A binder for this site on an archaeal UDP-N-acetylglucosamine 2-epimerase has to deal with a chemically mixed surface. Charged side chains, nonpolar side chains and exposed backbone lie close together, spread over loops, helices and a short stretch of strand. Covering such a surface displaces water, so the polar groups that become buried need new partners while the nonpolar ones need a close fit.

Target sequence: MRRKILVTTGTRAEYGILRPLLRAISNSKKLELFLVVTGMHLSKKYGYTIKEIKKDGFMIYDVVDMIPKDDSLYSMSIELGNGVISFSKILRRLKPDINVILGDRDEMLASAIAAYHMNIPNAHIHGGDRTQGGIDEYNRHAITKISNIHFAATKKSKVRIIKMGEDPKYVFLTGSPSIDEIVSEISTIQDIQKKYDLKLSGNEILLVQHPVTTETDLAEKQILSTLQAVIRTKRKIIAIAPNSDAGNRIIFRHLKSYSKKYPSIRLYASLPRSDYLGMIKNCGLLVGNSSSGIIDASYFDTPVVNIGIRQKGRETGSNVYHVEYFKENLIYETILKALKTKRRTSRTHHIYGQGHASEKIVNCLETIRLNRHLIKKQIFY

Starting minibinder, 67 residues: MDEFEAAEALADRLAAAPDSYSDAELRRGFRRIIRALGVTDHALENILRQRYGEDSAIYRRFRRLFR

Structure prediction before any mutation:
């Protein structure tokens, strides 16, 4: 009998990262995939992860709505509670053998909370990563303590998980699934230019800025500082809308306003992962605070201007230039510095692995004993 | 119109006047949406609740027909 594996995904970007793992699970003769999608709507306003999932041949087992009614911190907290209720109902019906969680979003915390209350082991991907701020940091480490199986992206993350008191027997160094299909799934520059009616010279700025959940009252000043800095460069700017965290609406409002005022700005609600990776590879630099600016860009040696605390402290390559504060002049000067740096043509900064993370994860999911020692975990030190 | 947009349009048509359709017509329409979206019955139930509301006639009809 095949083990039932529950995997949850939310945004189009998250699905793209998980897709190689979903394929590997589906191709296993020992595992059966059950896919839950969060944030799904029938409207095209949020993009349709459903279309990509169906096109890839996966069945959507269920959906969970955790989209906050407004972008306040209160609403995020309420939706976390609603998420736990929703996942509890799914877990009662499905009774999966293992609950697989990627990352640190509230949807993943909700899933993990429901599972551990029902003695369903959590397997956590990208645990132990460290940043200096945001609810994501808190969630990531909380999920570690309520997970039974750990798939670390880096050596330092593995060590951190163990230092948090997790049993080394269940902490595996796999690399990041983000890397697995990066070479084979990237849209070519020709495809991107045709699809988006763009000409990419390698001088464009890719802008991805999310709210900092511990600084939501600063979200407006933060995005305005970044926008003022990138406009001063007089370069073409490809901007992607923020995530759904508290403070996102004011960021999106200013992105829309600037894109209407400045023809050099193209704003997209989301991109398929293959297109997004192609943009990272072919643009001049990435500006913002997205984790993809650290993880994905390192593979291409794309220069990154990382601003503020959201990703501060995360393991980075030499392609990353940190700006401590959202101040126009600091961002602008750092952009100019980053654009002058000669981009290396050597293939790899291997902080996040070489690929094959999905194969390693599936091998563990197939073979790990689901016994009393795994389920009744204790602090290990 | 792609398959997803056709499914969305069908859902909106059914939601506009669910009582104008027989049970057989509604079952056929819902199964068409399910196939187009690649979802389970449980997933469509939740999608209908999210889009049209818990008190909507389309959601109540779906729950009755797909228990």
């Amino acid at each position: 009998m095949r083990r039932k594996i529950l995997v949850t995904t939310g945004t189009r970007a998250e699905y793209g990262i998980l897709r190689p793992l979903l394929r590997a699970i589906s191709n296993s003769k020992k595992l059966e995939l059950f896919l839950v999608v969060t944030g799904m709507h029938l409207s095209k306003k949020y993009g349709y992860t459903i279309k990509e999932i169906k096109k890839d041949g996966f069945m959507i087992y269920d959906v969970v709505d955790m989209i906050p009614k407004d972008d306040s911190l209160y609403s995020m907290s309420i939706e976390l509670g609603n998420g736990v209720i929703s996942f509890s109902k799914i877990l009662r019906r499905l009774k999966p053998d293992i609950n697989v969680i990627l990352g640190d979003r509230d949807e993943m915390l909700a899933s993990a909370i429901a599972a551990y209350h029902m003695n369903i082991p959590n397997a956590h991907i990208h645990g132990g990563d460290r940043t200096q701020g945001g609810i994501d940091e808190y969630n990531r480490h909380a999920i570690t303590k309520i997970s039974n199986i750990h798939f670390a992206a880096t050596k330092k993350s593995k060590v951190r998980i163990i230092k948090m008191g997790e049993d080394p027997k269940y902490v595996f160094l796999t690399g990041s699934p983000s890397i697995d299909e990066i070479v084979s799934e990237i849209s070519t520059i020709q495809d991107i230019q045709k699809k988006y009616d763009l000409k990419l010279s390698g001088n464009e700025i890719l802008l991805v800025q999310h709210p900092v959940t511990t600084e939501t009252d600063l979200a407006e000043k933060q995005i305005l500082s970044t926008l003022q800095a990138v406009i001063r460069t007089k370069r073409k700017i490809i901007a992607i809308a923020p995530n759904s965290d508290a403070g996102n609406r004011i960021i999106f409002r200013h992105l829309k306003s600037y894109s209407k005022k400045y023809p050099s700005i193209r704003l997209y609600a989301s991109l398929p992962r293959s297109d997004y990776l192609g943009m990272i590879k072919n643009c001049g630099l990435l500006v913002g605070n997205s984790s993809s600016g650290i993880i994905d860009a390192s593979y291409f040696d794309t220069p990154v201007v990382n601003i503020g605390i959201r990703q501060k402290g995360r393991e980075t390559g030499s392609n990353v230039y940190h700006v401590e504060y959202f101040k126009e002049n600091l961002i602008y000067e750092t952009i100019l510095k980053a654009l002058k740096t000669k981009r290396r043509t050597s293939r790899t900064h291997h902080i996040y692995g070489q690929g094959h993370a999905s194969e390693k994860i599936v091998n563990c999911l197939e073979t790990i004993r689901l016994n009393r020692h795994l389920i009744k975990k204790q602090i290990f030190y | 119109m792609d398959e997803f947009e056709a499914a969305e349009a069908l859902a909106d048509r059914l939601a506009a006047a669910p009582d104008s359709y027989s049970d057989a017509e509604l079952r056929r329409g819902f199964r068409r949406i399910i196939r187009a979206l690649g979802v389970t019955d449980h997933a469509l139930e939740n999608i209908l609740r999210q889009r049209y509301g818990e008190d909507s006639a389309i959601y109540r009809r779906f729950r009755r027909l797909f228990r």

All structures and outcomes described here are computational predictions, and none has been tested by experiment.

In the starting model, binder helix 1 forms salt bridges from D2 to target K51 and from E3 to target K54, while its F4 rests on target Y48, I50 and K51. The binder loop between helices 2 and 3 runs along target M59, I60 and Y61. Helix 3 lies over target L42, D62, V63, D65 and R93. Each round alters the best design so far, called the reference, and is compared with it. The starting design is the first reference.

## Round 1: V39L

The binder substitution V39L ranks worse than the reference. V39 sits in the loop between helices 2 and 3 and packs against target I60, whereas the leucine variant cannot be placed on the target with confidence. Leucine is also nonpolar, but it is longer and branches farther from the backbone, so shape may matter here as well as hydrophobicity. V39 is retained.

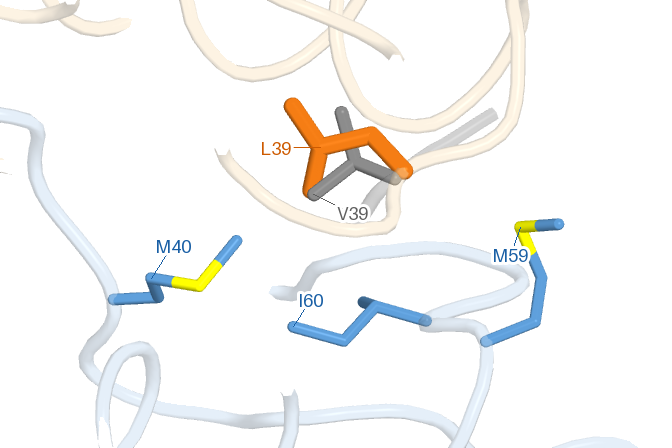
Binder substitution V39L beside target M40, M59 and I60, with the old side chain in gray, the new one in orange and target residues in blue. Throughout, dashed lines are the polar contacts of just the one model drawn; the text counts only contacts that most of the models share.

## Round 2: E3M

With E3M in binder helix 1, the modelled interaction gets weaker. The glutamate forms a salt bridge with target K54, and the methionine variant has no reliable binding geometry. Methionine offers a flexible chain of similar reach but no charge, which suggests that the pairing with lysine is what is missed. The reference is unchanged.

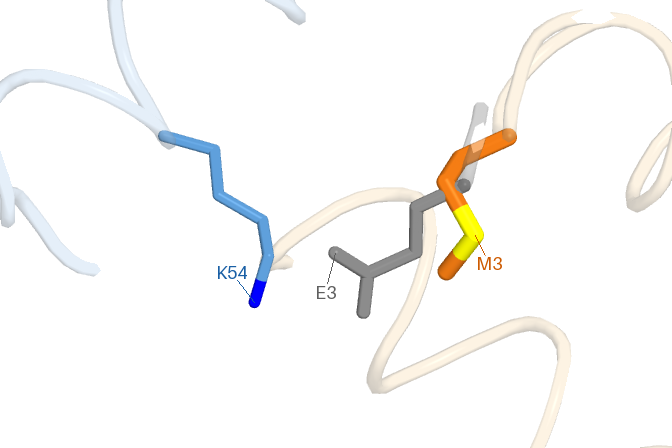
Binder substitution E3M beside target K54.

## Round 3: E8R

E8R, also in helix 1, is predicted to destabilize the complex severely. Binder E8 lies against target L42 in the reference, and with arginine the model finds no convincing arrangement of the two proteins. That contact alone does not explain so large an effect. One possibility is that a bulky positive side chain is unwelcome near target K44. The substitution is discarded.

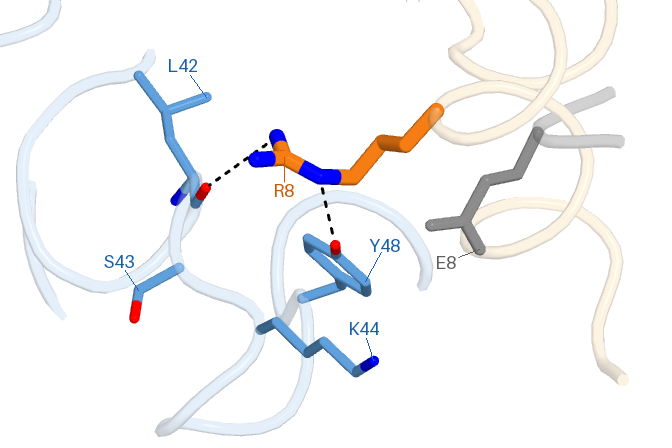
Binder substitution E8R with target L42, S43, K44 and Y48.

## Round 4: E3L

Replacing binder E3 with leucine, E3L, gives a design that ranks worse. Leucine cannot form the salt bridge to target K54, and the binder's placement again becomes uncertain. Since both a flexible and a branched nonpolar residue fall short of glutamate, the negative charge is probably the useful feature. E3 stays.

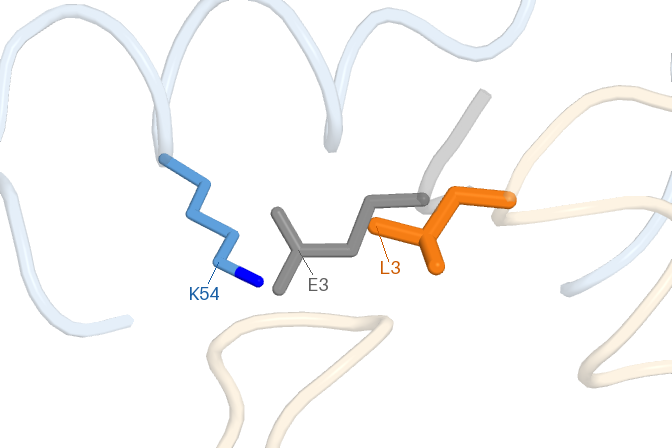
Binder substitution E3L beside target K54.

## Round 5: G38N

G38N, in the binder loop after helix 2, is predicted to stabilize the complex. Glycine contributes a main-chain hydrogen bond to the backbone of target I60. Asparagine keeps it, adds a hydrogen bond to the backbone of target F58 and packs against target M59. Elsewhere, binder E5 gains a salt bridge to target K51.

An amide side chain can both donate and accept hydrogen bonds, so it suits exposed peptide groups and plausibly extends the grip of this loop. The G38N design becomes the reference.

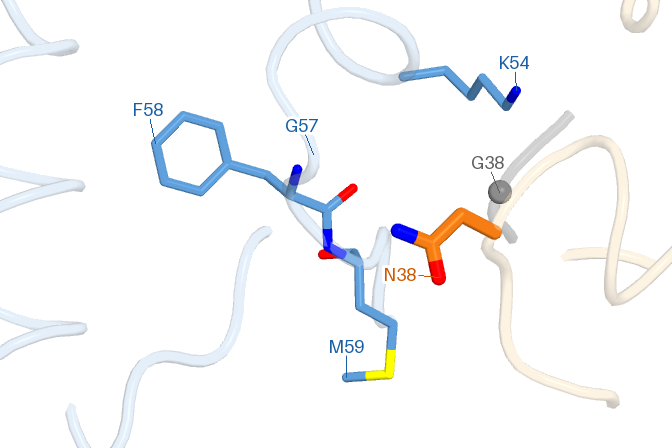
Binder substitution G38N with target K54, G57, F58 and M59.

## Round 6: T40L

The modelled interaction gets much weaker with T40L, in the same binder loop. T40 pairs its backbone with that of target I60, hydrogen bonds to the backbone of target Y61 and packs against that tyrosine. No dependable complex emerges for the variant. Leucine has no hydroxyl and takes more room, so it may both remove a polar contact and hold the backbones apart. T40 is kept.

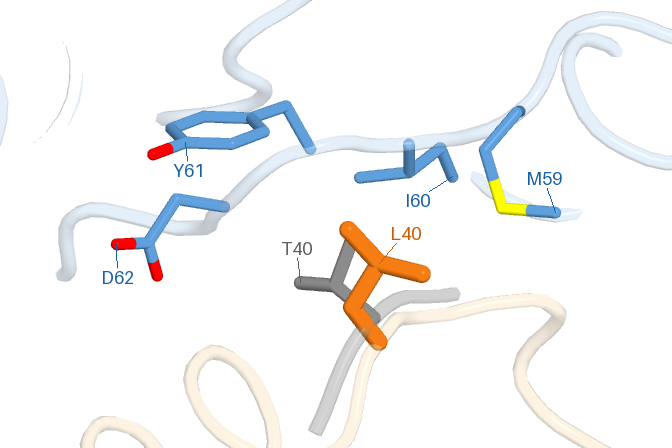
Binder substitution T40L with target M59, I60, Y61 and D62.

## Round 7: G29N

G29N, in binder helix 2, ranks better than the reference. Neither residue makes a persistent contact with the target, so the contacts do not account for the gain. Glycine is generally unfavorable within a helix, and replacing it may steady the binder's own fold. G29N is carried forward alongside G38N.

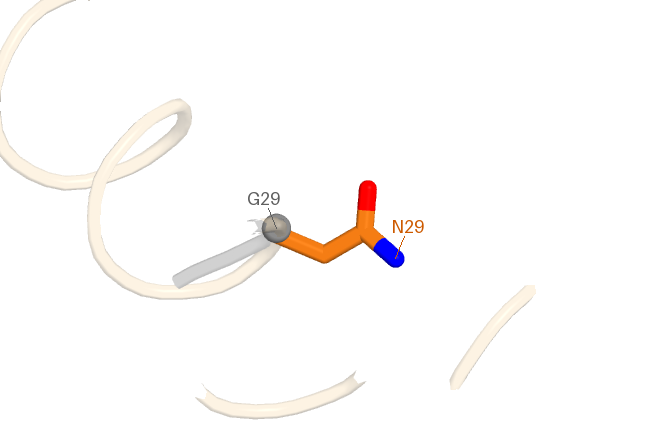
Binder substitution G29N, with no target residue near enough to be drawn.

## Round 8: E5S

E5S, in binder helix 1, leaves the ranking essentially unchanged. The salt bridge from E5 to target K51 gives way to a glancing contact from the shorter serine. This bridge appears dispensable, perhaps because binder D2 can pair with the same lysine. The reference keeps E5.

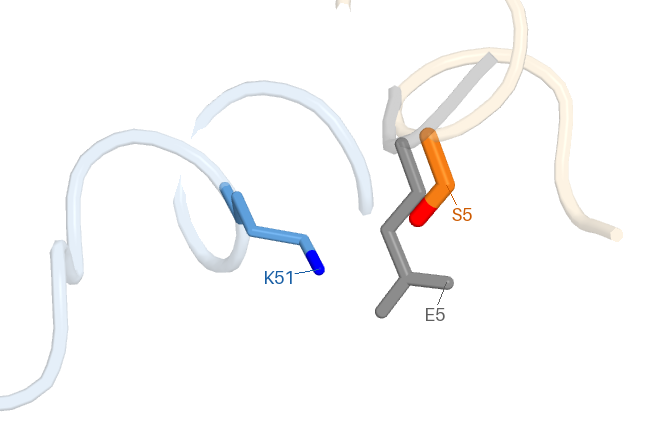
Binder substitution E5S beside target K51.

## Round 9: H42F and R51V

Together, H42F and R51V in binder helix 3 make the modelled interaction stronger. Binder H42 packs against target R93, and phenylalanine keeps that contact while also reaching target Y61. Binder R51, which touches target L42 in the starting design, has no stable contact in the current reference, whereas valine settles against that leucine. Binder N46 also gains packing against target V63.

A phenyl ring is a reasonable partner for tyrosine and arginine, as valine is for leucine. Either substitution or both could be responsible, since neither is tested alone. Both enter the reference.

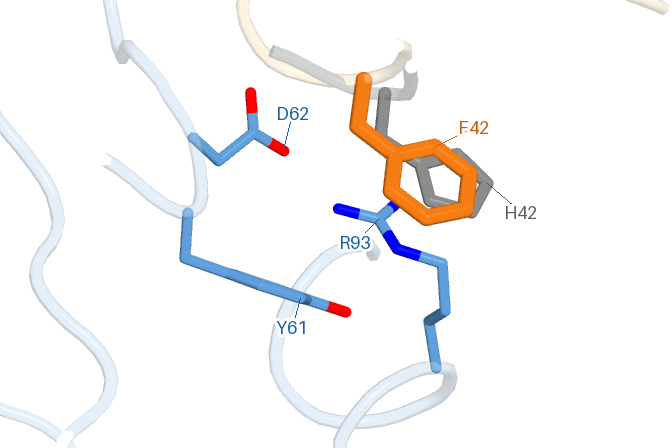
Binder substitution H42F with target Y61, D62 and R93.

## Round 10: F4D

F4D, in binder helix 1, is predicted to destabilize the complex. The phenylalanine covers target I50 and K51. Aspartate still touches K51 and forms a salt bridge with target K54, but the I50 contact disappears, as does the bridge from binder E5 to target K51. A new charge pair apparently does not repay the loss of nonpolar packing, even beside lysines. F4 remains.

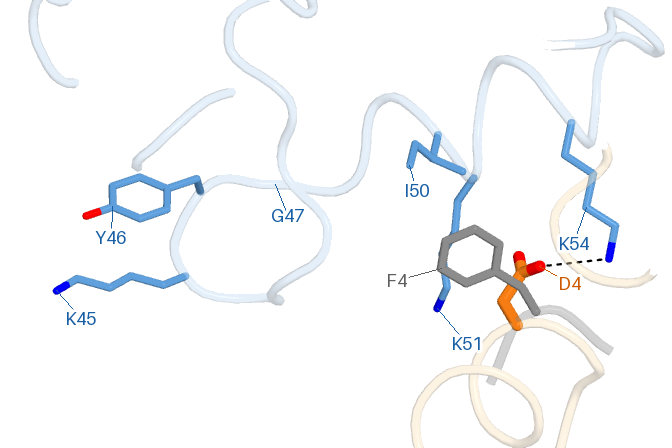
Binder substitution F4D with target K45, Y46, G47, I50, K51 and K54.

## Round 11: V39I

The binder loop substitution V39I ranks about level with the reference. Isoleucine packs against target I60 just as valine does. Binder D12 gains a salt bridge to target K45, and binder V51 gains contacts with target K45 and Y46, without a net benefit.

Valine and isoleucine both branch at the β-carbon, which may explain why isoleucine is tolerated and leucine in round 1 is not, although the two rounds use different references. V39I is not adopted.

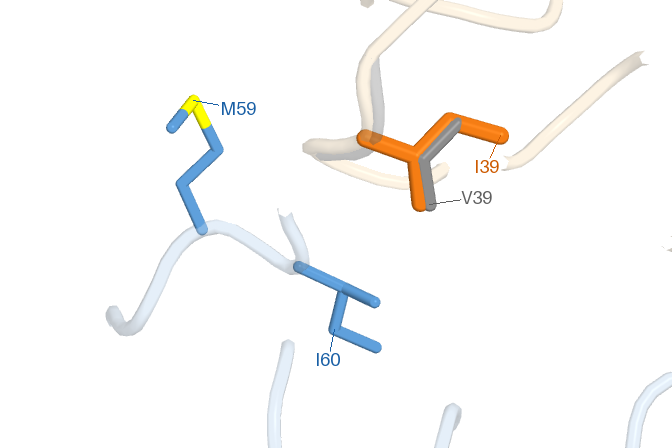
Binder substitution V39I with target M59 and I60.

## Round 12: S20R and N46S

Combining S20R, in a binder loop, with N46S, in helix 3, has no appreciable effect on the modelled interaction. Binder position 20 has no lasting target contact with either side chain. At position 46, serine reproduces what asparagine does, hydrogen bonding to target D62 and the backbone of target V63 and packing against V63. Added contacts from binder N38 to target K54 and from binder A43 to target I60 do not lift the ranking. Neither substitution is carried forward.

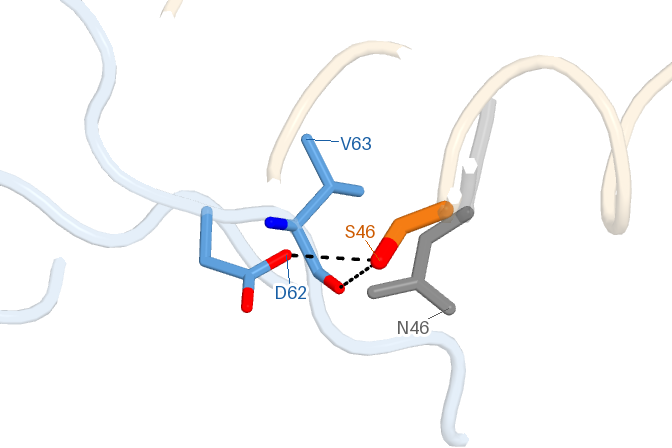
Binder substitution N46S with target D62 and V63.

## Round 13: V39I and N46S

The predicted stability of the complex stays about the same when V39I is paired with N46S. Binder I39 maintains the packing against target I60, and binder S46 maintains the contacts with target D62 and V63. Each replacement seems to do the job of the original residue and little more. The reference stands.

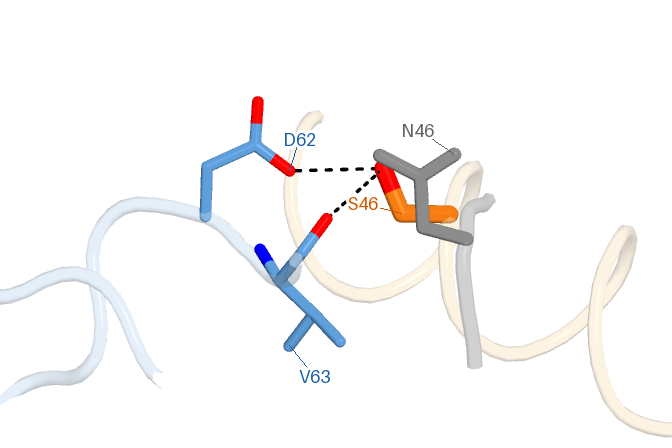
Binder substitution N46S, from the pair made in this round, beside target D62 and V63.

## Round 14: L37N

With L37N, at the end of binder helix 2, the design ranks worse. L37, which packs against target I50 in the starting design, only grazes target K54 in the reference. Asparagine hydrogen bonds to K54 and packs against it, and the binder shifts on the target. Binder N38 and Q50 gain hydrogen bonds to the backbones of target G57 and L42, respectively, and binder A43 meets target I60.

Helix 1, however, loses the salt bridges from D2 to target K51 and from E3 to target K54, along with the packing of F4 on target I50. These losses probably outweigh the gains, in line with the earlier substitutions at E3 and F4. L37 is retained.

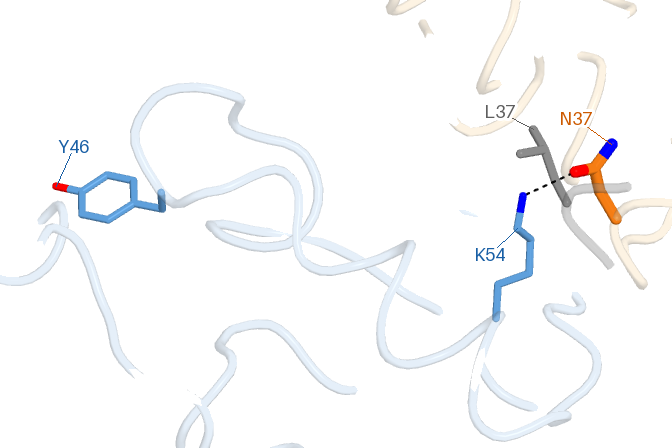
Binder substitution L37N with target Y46 and K54.

## Round 15: N46S

On its own, N46S ranks about the same as the reference. The binder serine again preserves the hydrogen bonds to target D62 and the V63 backbone, as well as the packing on V63, and binder A43 picks up a contact with target I60. A small hydroxyl side chain thus appears to serve as well as an amide at this point in helix 3. The reference keeps N46.

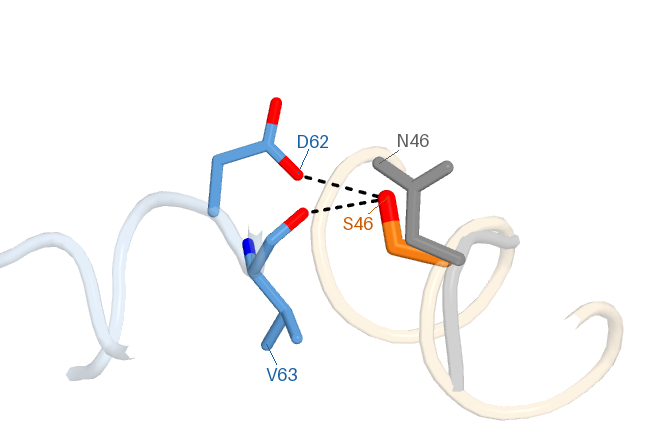
The single binder substitution N46S beside target D62 and V63.

## The resulting design and the target's preferences

The best design overall is the reference established in round 9, which carries G29N, G38N, H42F and R51V. It ranks far better than the starting design, and its interface is predicted with confidence.

Final sequence: MDEFEAAEALADRLAAAPDSYSDAELRRNFRRIIRALNVTDFALENILRQVYGEDSAIYRRFRRLFR

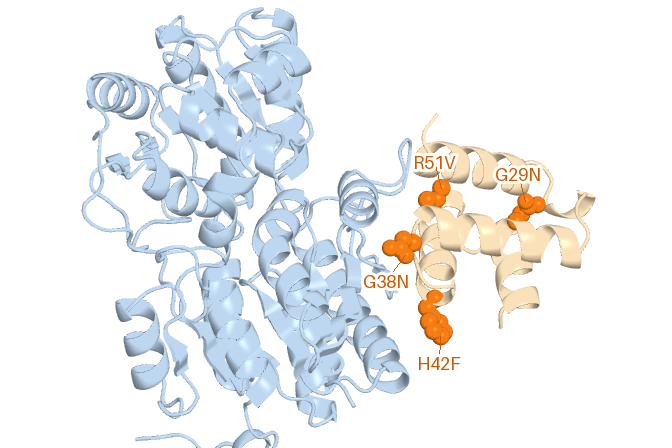
The whole final complex, with the target in pale blue, the binder in pale orange and the side chains that differ from the starting design as orange spheres.

The predictions favor a binder loop that lies closely along the backbone of target F58 to Y61. This means asparagine at binder position 38 to hydrogen bond with that backbone, a β-branched valine or isoleucine at 39 against target I60, and a compact polar threonine at 40. In helix 1, they favor an acidic residue at position 3 facing target K54 and phenylalanine at 4 covering target I50 and K51, while the charge at position 5 appears optional.

In binder helix 3, the favored combination is phenylalanine at 42, against target Y61 and R93, with valine at 51, against target L42. Binder position 46 accepts either asparagine or serine as a partner for target D62 and V63. Binder A43, I47 and Q50 also contact the target, but their preferences are untested. Away from the interface, asparagine is preferred to glycine at binder position 29.

The predictions disfavor leucine at binder position 40 and arginine at 8 most strongly. They also argue against nonpolar residues at 3, aspartate at 4, leucine at 39 and asparagine at 37. On this surface, an added hydrogen bond or salt bridge is not expected to help if it comes at the cost of the packing and charge pairs that hold helix 1 to the target.